The target is the DUF6879 domain-containing protein from Actinomycetes, and its sequence is: MEPISEEQRDSYFTAYRREALHLETRDIYSTDIERSRFQTWLRGEALDPTAEAEWWRPWFEMMAVNRAAGKTLRRLRVVSEPVTKYIYFEWLDAFNLVQSGEDVRWLPRRRASRLLLPGNDFWMFDSEILTFTHFDGDGHVLDHELTTDPAIVRQCEAAFEAAWDVATPHHEYEPPQA

The starting design is an antibody Fv, with each chain numbered sequentially from its first residue: VH: EVQLVESGGGLIQPGGSLRLSCVVSGFTLSLYPMSWIRQAPGKGLEWVSVIVGSSLIYYADSVKGRFTISRDSSQNTLYLQMNSLRAEDTAVYYCARIYYGDAAWGQGTLVTVSS VL: DIQMTQSPSPLSASVGDRVTITCQASQDIFSQLNWYQQKPGKAPKLLIHDASSLQAGVPSRFSGSGSGTDFTFTISSLQPEDIATYYCQQDLQFPATFGGGTKVEIK

Here is the predicted structure of the unmutated complex.
């Protein structure tokens, strides 16, 4: 596997041709937790609709282009229940991901005991390009790596599909809170 | 089958209060963004409020501070508490489930604010 | 708020006519635009989502096009049952704002 920059990884969000798969397995992503939009919501304060629209605009623009080209994106989130306030906020945000055209599913970790999941979060593009994200113990992003090794790609894709088949679609999943 | 049924409309004097209800069936209320949308007689559609999950709530500027959207998940019911009512609040009020590629509306309930 | 401006309002046409309604957004909404039909005394009915995608069961004489700020709704051959008010609605951000509506009447 070779190291890649976040910028290089992100270039695939528009360069892929057919399908993107995203596996997210953590209950904590510290970059997201530190953002003012989450902290505002956490304090019980209303989010500004104009600021939220600007926050989402780059993602909606990119997804509009991808949808017009017939490209798809599936997102699978593996979560521990009862969920944290952070994961609940991410579930609220996922209404916008679905609105942008993503297919989003949720998998409680207690239902994953029979699955063989990769140890790291990944993006996969076109069943060819596989990128992993490495996190420290507190949930900060450390670095990214890329592989096109067909054996590793097939293993991760099979794991994703097995988990996807038992995961709950976004509009059928209500996260239980502590 | 998806159904939304509004109730609680009626005639009220300016400054009064009214609570609208929307009982839903065929889906779980808390799993969708839920909206109140109104239509004054002979006028167009005006968005009033939306609730997402338990705690993400937005209001139109014309109703902020006077109207409160809420839900009771155990009864699959959406509410709109309307206080300090004004003549310009006179409208048919719809509850709606609007999300990616789909929309479901109730039949509406009429609120008339008149002396 | 994203302001939506519809024209014409109202519109008179004969059965069989081609009817064209336009909608302009105050800022770029990409393809995030819906079209609704509302008959008197009824709730609005979604006809088209994402600017051009017809809902299941909607007749093919209805179509939508556009992106960015300028959108068009077309009835290729007006039928008696198409007499209604038509609304555009942006679905990009809250508040989900509507155009002023276009009432289609018989000439």

Every structure and every binding effect described here is computed from models, not measured, so read each one as a prediction.

The first design takes the starting antibody as the template and carries two mutations, heavy-chain Y58A and light-chain F30Y. In the template, heavy-chain Tyr58 in CDR-H2 packs against target Pro49, while light-chain Phe30 in CDR-L1 lies against target Arg57 and Glu61. The result is a large predicted loss, and the template stays as it is. The model finds no placement of this antibody that can be trusted, so there are no new contacts to read. Alanine is too small to replace the tyrosine ring over Pro49, which may contribute, but the pair cannot be separated.

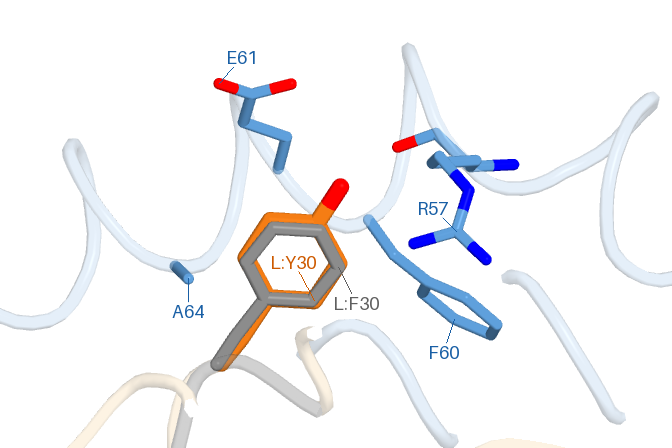
Light-chain F30Y laid onto the earlier design's pose, with the old side chain in gray, the new one in orange, and target Arg57, Phe60, Glu61 and Ala64 in blue. Throughout, dashed lines are the polar contacts of just the one model drawn; only those that persist from model to model count as bonds in the text.

The next design changes two light-chain residues, Q32K in CDR-L1 and Q93F in CDR-L3. Gln32 makes only marginal contact with target Phe60, Arg67 and Gln99, and Gln93 packs on target Ala53. Predicted binding is far stronger, and both mutations enter the template. Phe93 now covers Ala53, Trp56, Arg57 and Phe60. The Lys32 side chain hydrogen-bonds to the backbone of Gln99, although it sits near the like charge of Arg67, and light-chain Ser31 loses its hydrogen bond to Arg67. An aromatic ring plausibly suits a patch that contains Trp56 and Phe60, but the gain belongs to the pair.

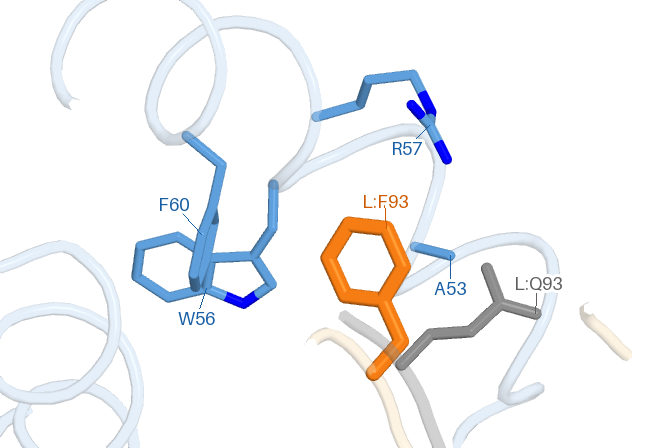
Light-chain Q93F beside target Ala53, Trp56, Arg57 and Phe60.

A single mutation follows in CDR-H3: heavy-chain Y99N. In the template, the Tyr99 side chain hydrogen-bonds to the backbone of target Phe95, and its ring packs on Phe95, Val98, Gln99 and His171. The design shows a plain predicted loss, so Tyr99 is kept. Asn99 has no lasting contact with the target. Neighboring heavy-chain Tyr100 picks up packing on Phe95 and His171, yet this does not make up the difference. The likely reason is that asparagine is too small and polar to replace a large ring against Phe95.

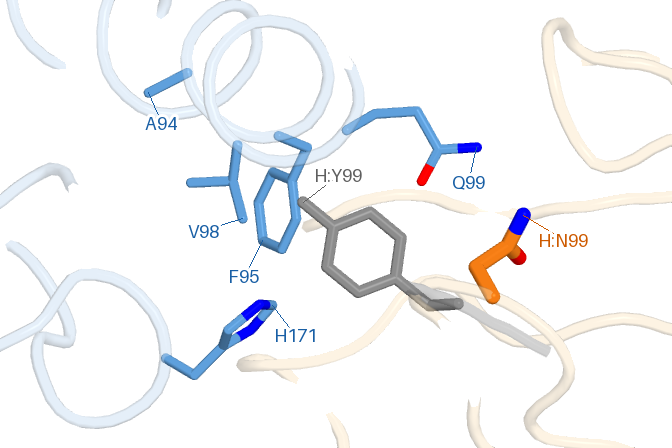
Heavy-chain Y99N with target Ala94, Phe95, Val98, Gln99 and His171.

Light-chain D28E, in CDR-L1, lengthens an acidic side chain by one carbon and keeps its charge. Asp28 meets the target through its own backbone, which hydrogen-bonds to target Arg57. Predicted binding is weaker, and the mutation is dropped. Glu28 keeps that same backbone hydrogen bond. Elsewhere, the heavy-chain Ser55 backbone gains a hydrogen bond to Trp41 and heavy-chain Tyr58 gains packing on Glu52, while heavy-chain Leu31 no longer packs on Glu172. These contacts do not explain the loss.

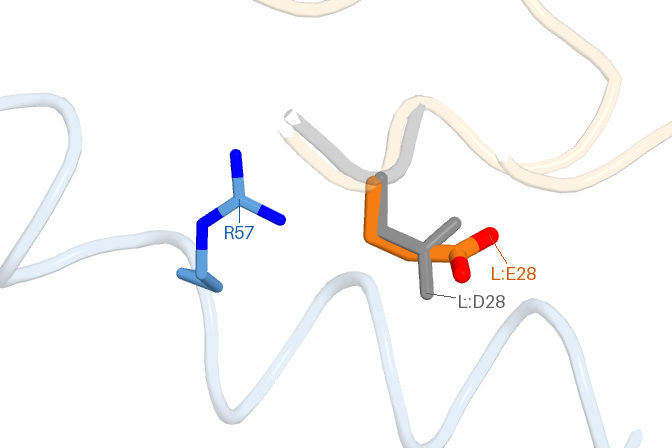
Light-chain D28E near target Arg57.

Heavy-chain Y99M returns to the CDR-H3 position that packs on Phe95, this time joined by light-chain P95Y in CDR-L3. Tyr99 has the contacts already described, and Pro95 has no steady contact with the target. Predicted binding is essentially unchanged, and neither mutation is carried forward. Met99 still packs on Phe95 and Gln99, and light-chain Tyr95 now reaches Pro49. Heavy-chain Tyr100 takes up a side-chain hydrogen bond to the Phe95 backbone and packs on Phe95 and His171, while light-chain Phe93 loses its packing on Arg57. A long, greasy methionine may preserve enough of the packing at Phe95, though the second mutation could be masking an effect.

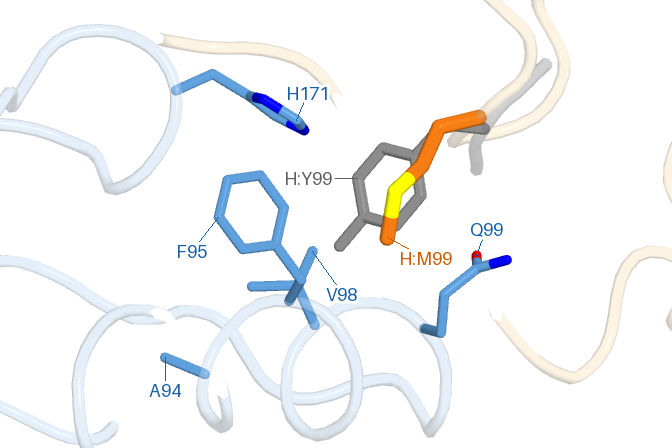
Heavy-chain Y99M with target Ala94, Phe95, Val98, Gln99 and His171.

One residue along in CDR-H3, the next design makes the single mutation heavy-chain Y100H. Tyr100 packs on target Val98 and Gln99, and its backbone hydrogen-bonds to Gln99. This brings a plain predicted gain, and His100 joins the template. All the old contacts remain, and the histidine side chain adds a hydrogen bond of its own to Gln99. A smaller ring that is also polar seems to suit a spot where Val98 offers a greasy surface and Gln99 a polar partner.

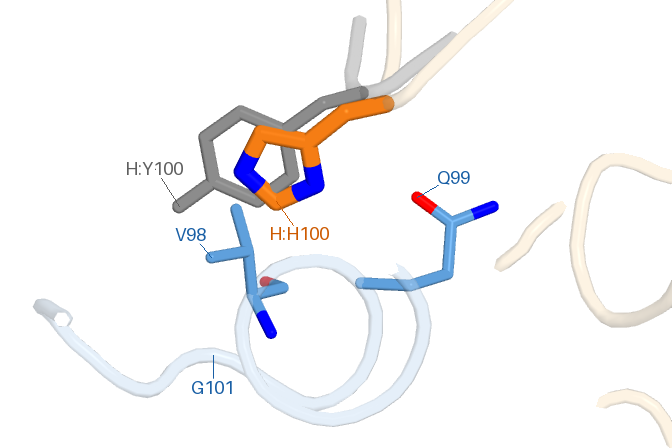
Heavy-chain Y100H beside target Val98, Gln99 and Gly101.

Heavy-chain L56K in CDR-H2 is paired with light-chain F94V in CDR-L3. Leu56 packs on target Leu92, whereas Phe94 only grazes Pro49 and Asn96. The outcome is a large predicted loss, and the template is unchanged. On paper the new contacts look generous: Lys56 forms salt bridges with Glu52 and Asp93 and packs on Leu47 and Leu92, though it also sits near the like charge of Arg37. Val94 still grazes Pro49. Three backbone hydrogen bonds appear as well, from heavy-chain Leu31 to His171, Ser55 to Trp41 and Ile57 to Leu47. The contact list does not account for the loss, and it cannot be assigned to either mutation.

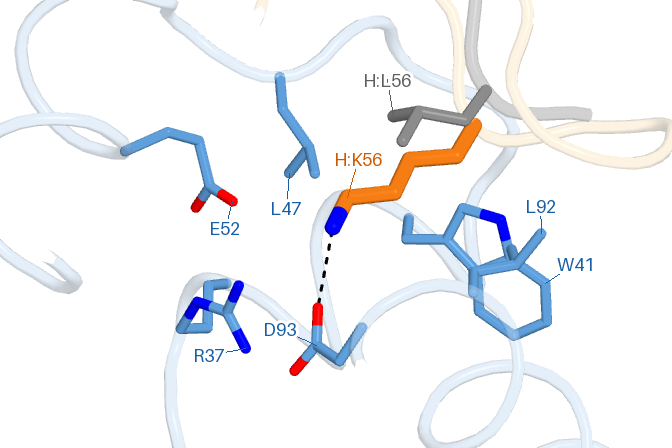
Heavy-chain L56K with target Arg37, Trp41, Leu47, Glu52, Leu92 and Asp93.

Two heavy-chain mutations come next, L31I in CDR-H1 and S55P in CDR-H2. Leu31 packs along target His171, Glu172, Tyr173 and Glu174, and Ser55 both hydrogen-bonds to and packs on Trp41. Predicted binding is much weaker, and both are discarded. The model settles on no reliable placement, so the new side chains cannot be interpreted. Proline has no hydroxyl with which to replace serine's hydrogen bond to Trp41, a possible factor, but Ile31 may share the blame.

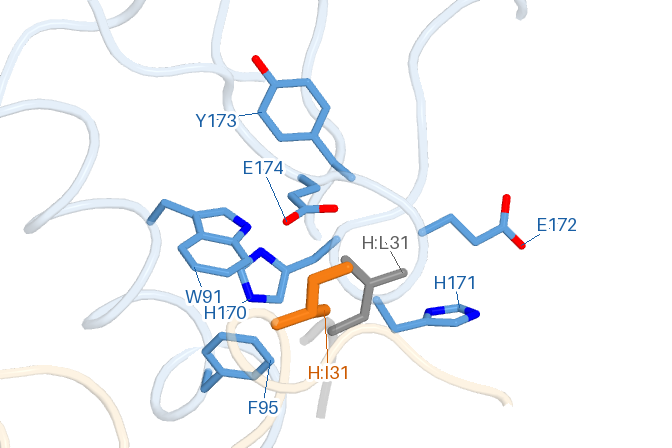
Heavy-chain L31I with target Trp91, Phe95, His170, His171, Glu172, Tyr173 and Glu174.

Ser55 changes again in a design that combines heavy-chain S55M with heavy-chain Y32S in CDR-H1. Ser55 has the same contacts with Trp41, and Tyr32 lies at the edge of the interface, with only faint contact to target Phe95 and His171. Again there is a large predicted loss, and the template stands. This complex also lacks a dependable modelled arrangement. Methionine, like proline, cannot supply the serine hydroxyl, which fits the result without proving which mutation matters.

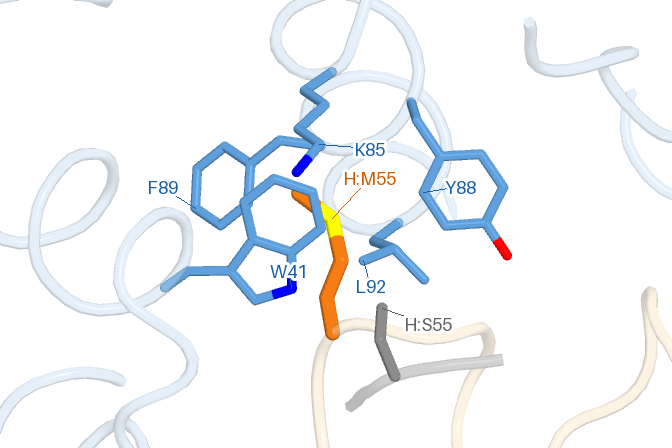
Heavy-chain S55M laid onto the earlier design's pose, with target Trp41, Lys85, Tyr88, Phe89 and Leu92.

The following design pairs heavy-chain L31M with heavy-chain Y58N. Leu31 packs on the His171 to Glu174 stretch, and Tyr58 packs on Pro49. Predicted binding drops by a large margin, so neither is kept. Met31 retains every contact that leucine made, while Asn58 only skims Pro49. Two contacts also vanish at a distance: the heavy-chain His100 hydrogen bond to Gln99 and light-chain Phe93 packing on Arg57. The smaller, polar asparagine probably covers Pro49 poorly, although a contribution from Met31 cannot be excluded.

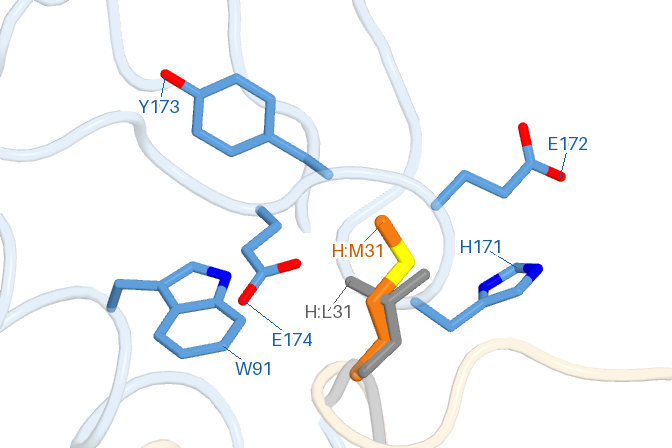
Heavy-chain L31M with target Trp91, His171, Glu172, Tyr173 and Glu174.

Heavy-chain Y32N is now combined with light-chain S31D, in CDR-L1. Tyr32 makes only faint contact with Phe95 and His171, and Ser31 has no steady contact in the current template. The design shows a plain predicted gain, and both mutations are carried forward. Asn32 touches nothing consistently, and Asp31 comes only marginally close to Arg67. The light-chain Leu92 backbone gains a hydrogen bond to Gln99, while the Lys32 side chain gives up its bond to the Gln99 backbone. A negative charge near positive Arg67 is a reasonable partial explanation, but the two mutations are not separated.

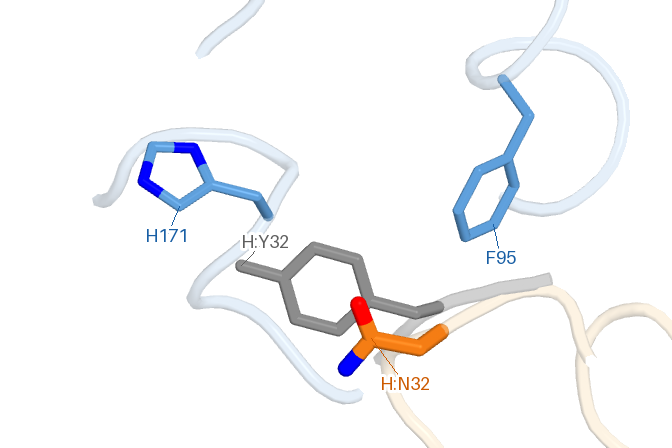
Heavy-chain Y32N near target Phe95 and His171.

Heavy-chain H100F and light-chain F93Q are tested together. His100 packs on Val98 and hydrogen-bonds to Gln99, and Phe93 covers Ala53, Trp56, Arg57 and Phe60. The prediction is a large loss, leaving the template as it was. No believable arrangement of the complex emerges. Phenylalanine cannot make the side-chain hydrogen bond that histidine offers Gln99, and glutamine gives up the aromatic surface at position 93; either change, or both, could be responsible.

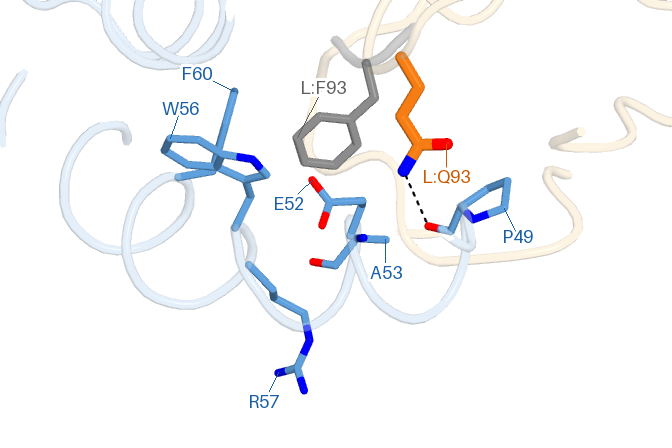
Light-chain F93Q with target Pro49, Glu52, Ala53, Trp56, Arg57 and Phe60.

The next pair is heavy-chain S54I in CDR-H2 and light-chain K32R. Ser54 hydrogen-bonds to target Tyr88 through both its backbone and its side chain, and Lys32 lies near the like charge of Arg67. Predicted binding is far weaker, and both mutations are rejected. Once more the modelled complex is too uncertain to yield contacts. Isoleucine has no polar side-chain group to bond with Tyr88, which may matter, but the effect of K32R remains unknown.

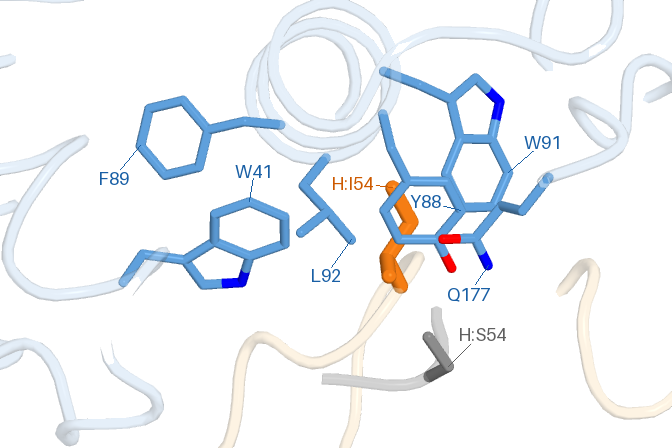
Heavy-chain S54I laid onto the earlier design's pose, with target Trp41, Tyr88, Phe89, Trp91, Leu92 and Gln177.

Heavy-chain P33G, in CDR-H1, accompanies light-chain F93N. Pro33 packs on target Phe95, and Phe93 holds its four-residue patch. A large predicted loss follows, and the template remains. Gly33 has no steady contact, and the Asn93 side chain now hydrogen-bonds to the Pro49 backbone. Heavy-chain Val52 gains packing on Leu92, the Tyr58 side chain a hydrogen bond to the Leu47 backbone, and Arg71 a salt bridge with Glu174. Against these, heavy-chain Tyr99 loses both its bond to the Phe95 backbone and its packing there, and light-chain Gln27 loses its hydrogen bond to Arg57. Losing nonpolar surface at both mutated positions may outweigh the new polar contacts.

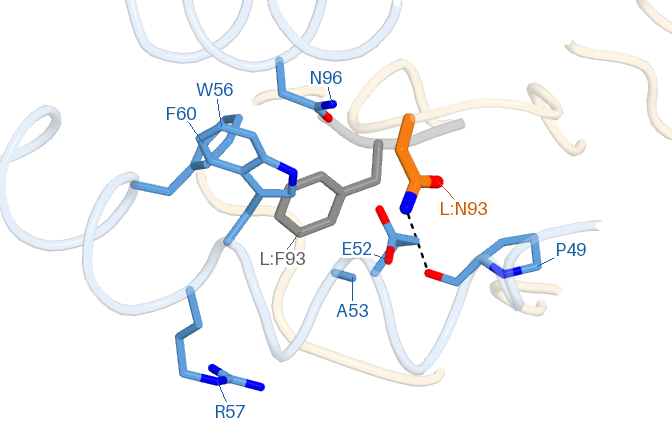
Light-chain F93N with target Pro49, Glu52, Ala53, Trp56, Arg57, Phe60 and Asn96.

Two adjacent CDR-H3 residues change together in heavy-chain Y99F and H100N. Tyr99 packs on Phe95 and hydrogen-bonds to its backbone, while His100 packs on Val98 and bonds to Gln99. Predicted binding is weaker, and the template keeps both original residues. Phe99 packs on Phe95, Val98 and Gln99 but has no hydroxyl for the old hydrogen bond. Asn100 packs on Gln99 and bonds to it through its backbone, no longer through its side chain. On the light chain, the Lys32 side chain regains its bond to the Gln99 backbone and Phe94 packs on Phe95, while the Leu92 backbone loses its bond to Gln99. The lost side-chain hydrogen bonds may contribute, with no way to divide the effect.

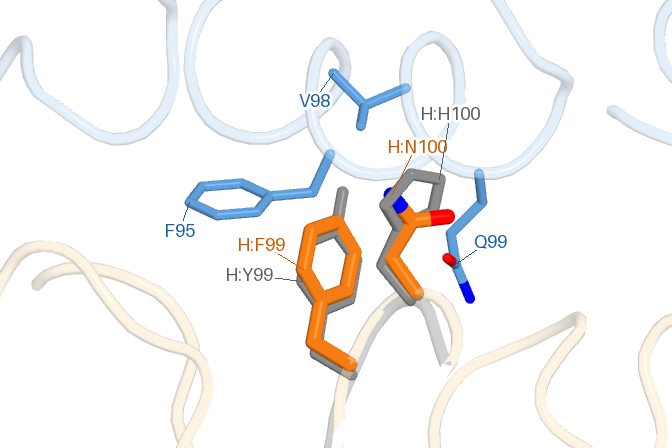
Heavy-chain Y99F and H100N with target Phe95, Val98 and Gln99.

Heavy-chain L56F is a single mutation in CDR-H2, at the leucine that packs on Leu92. It produces a large predicted loss, and Leu56 stays. Phe56 actually spreads over more of the target, packing on Trp41, Leu47 and Leu92. Meanwhile, heavy-chain Leu31 loses its packing on Tyr173 and the light-chain Leu92 backbone its bond to Gln99. The larger ring may crowd this site, but the contacts alone do not explain so large an effect.

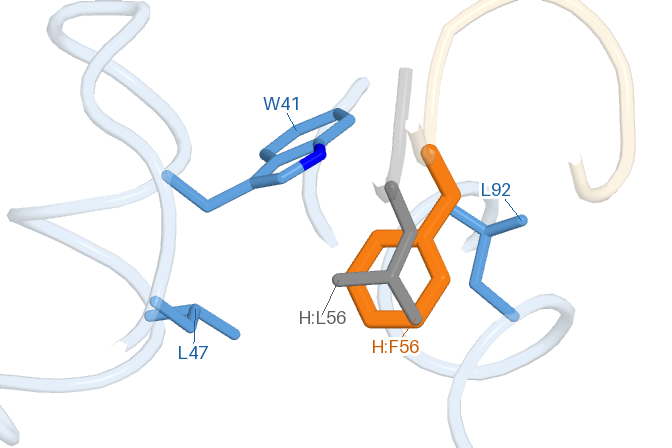
Heavy-chain L56F with target Trp41, Leu47 and Leu92.

Heavy-chain Y99W, another single mutation, exchanges one large aromatic side chain for another. Tyr99 packs on Phe95 and bonds to its backbone. Predicted binding is about the same, so the template is not replaced. Trp99 packs on Phe95 and Val98 without the hydrogen bond. Its broad aromatic surface may compensate for that missing bond.

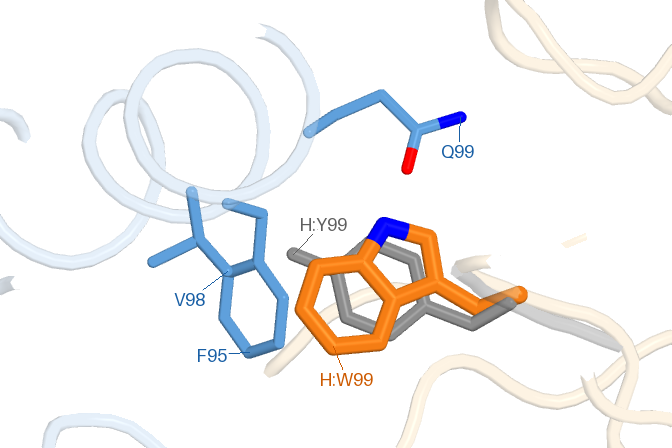
Heavy-chain Y99W with target Phe95, Val98 and Gln99.

The best design overall is therefore the template set by the Y32N and S31D pair. It differs from the start by heavy-chain Y32N and Y100H and light-chain S31D, Q32K and Q93F, and its predicted binding is far stronger than the starting design's: VH: EVQLVESGGGLIQPGGSLRLSCVVSGFTLSLNPMSWIRQAPGKGLEWVSVIVGSSLIYYADSVKGRFTISRDSSQNTLYLQMNSLRAEDTAVYYCARIYHGDAAWGQGTLVTVSS VL: DIQMTQSPSPLSASVGDRVTITCQASQDIFDKLNWYQQKPGKAPKLLIHDASSLQAGVPSRFSGSGSGTDFTFTISSLQPEDIATYYCQQDLFFPATFGGGTKVEIK

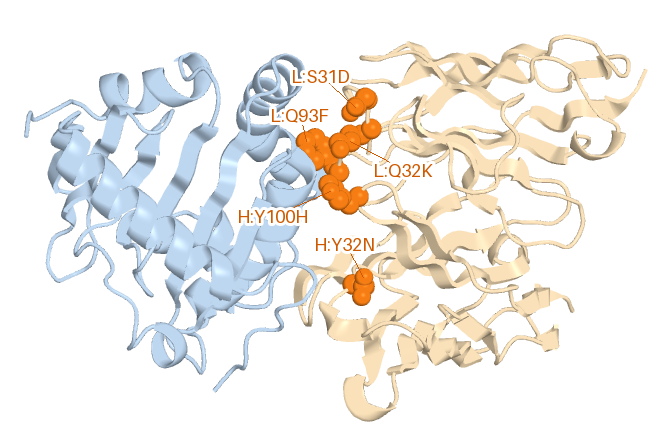
The whole final complex, with the target in pale blue, the binder in pale orange, and the side chains that differ from the start as orange spheres.

For this target, the predictions favor a binder that sets nonpolar side chains against the greasy helical surface and places polar groups at a few specific points. At heavy-chain 99, they favor a large side chain against Phe95: tyrosine and tryptophan do about equally well, methionine holds up in a pair, and asparagine alone is worse. Phenylalanine is unsettled, since it was tried only alongside H100N. At heavy-chain 100, histidine is favored over tyrosine, matching both Val98 and Gln99; phenylalanine and asparagine appear only in weaker pairs.

Light-chain 93 appears to want phenylalanine over Ala53, Trp56, Arg57 and Phe60. It arrived with a large gain alongside Q32K, and both glutamine and asparagine there belong to pairs with large losses. Heavy-chain 56 favors leucine: phenylalanine alone is much worse despite touching more, and lysine fails in a pair despite its salt bridges. More contacts do not guarantee stronger predicted binding.

Keeping serine at heavy-chain 54 and 55 is the cautious choice, for hydrogen bonds to Tyr88 and Trp41, as is keeping Leu31, Pro33 and Tyr58 on the heavy chain and Phe30 on the light chain. Every replacement at these positions comes with a large predicted loss, but always in a pair. Light-chain Asp28 is better supported, because even glutamate alone weakens predicted binding. Near Arg67, aspartate at light-chain 31 and lysine at 32 both belong to improved pairs, though neither is proven individually, and arginine at 32 sits in a failed one. Heavy-chain 32 seems more tolerant, accepting asparagine in an improved pair. The predictions advise against shrinking the side chains that cover Phe95 and Pro49, replacing Phe93 with a polar residue, or enlarging Leu56.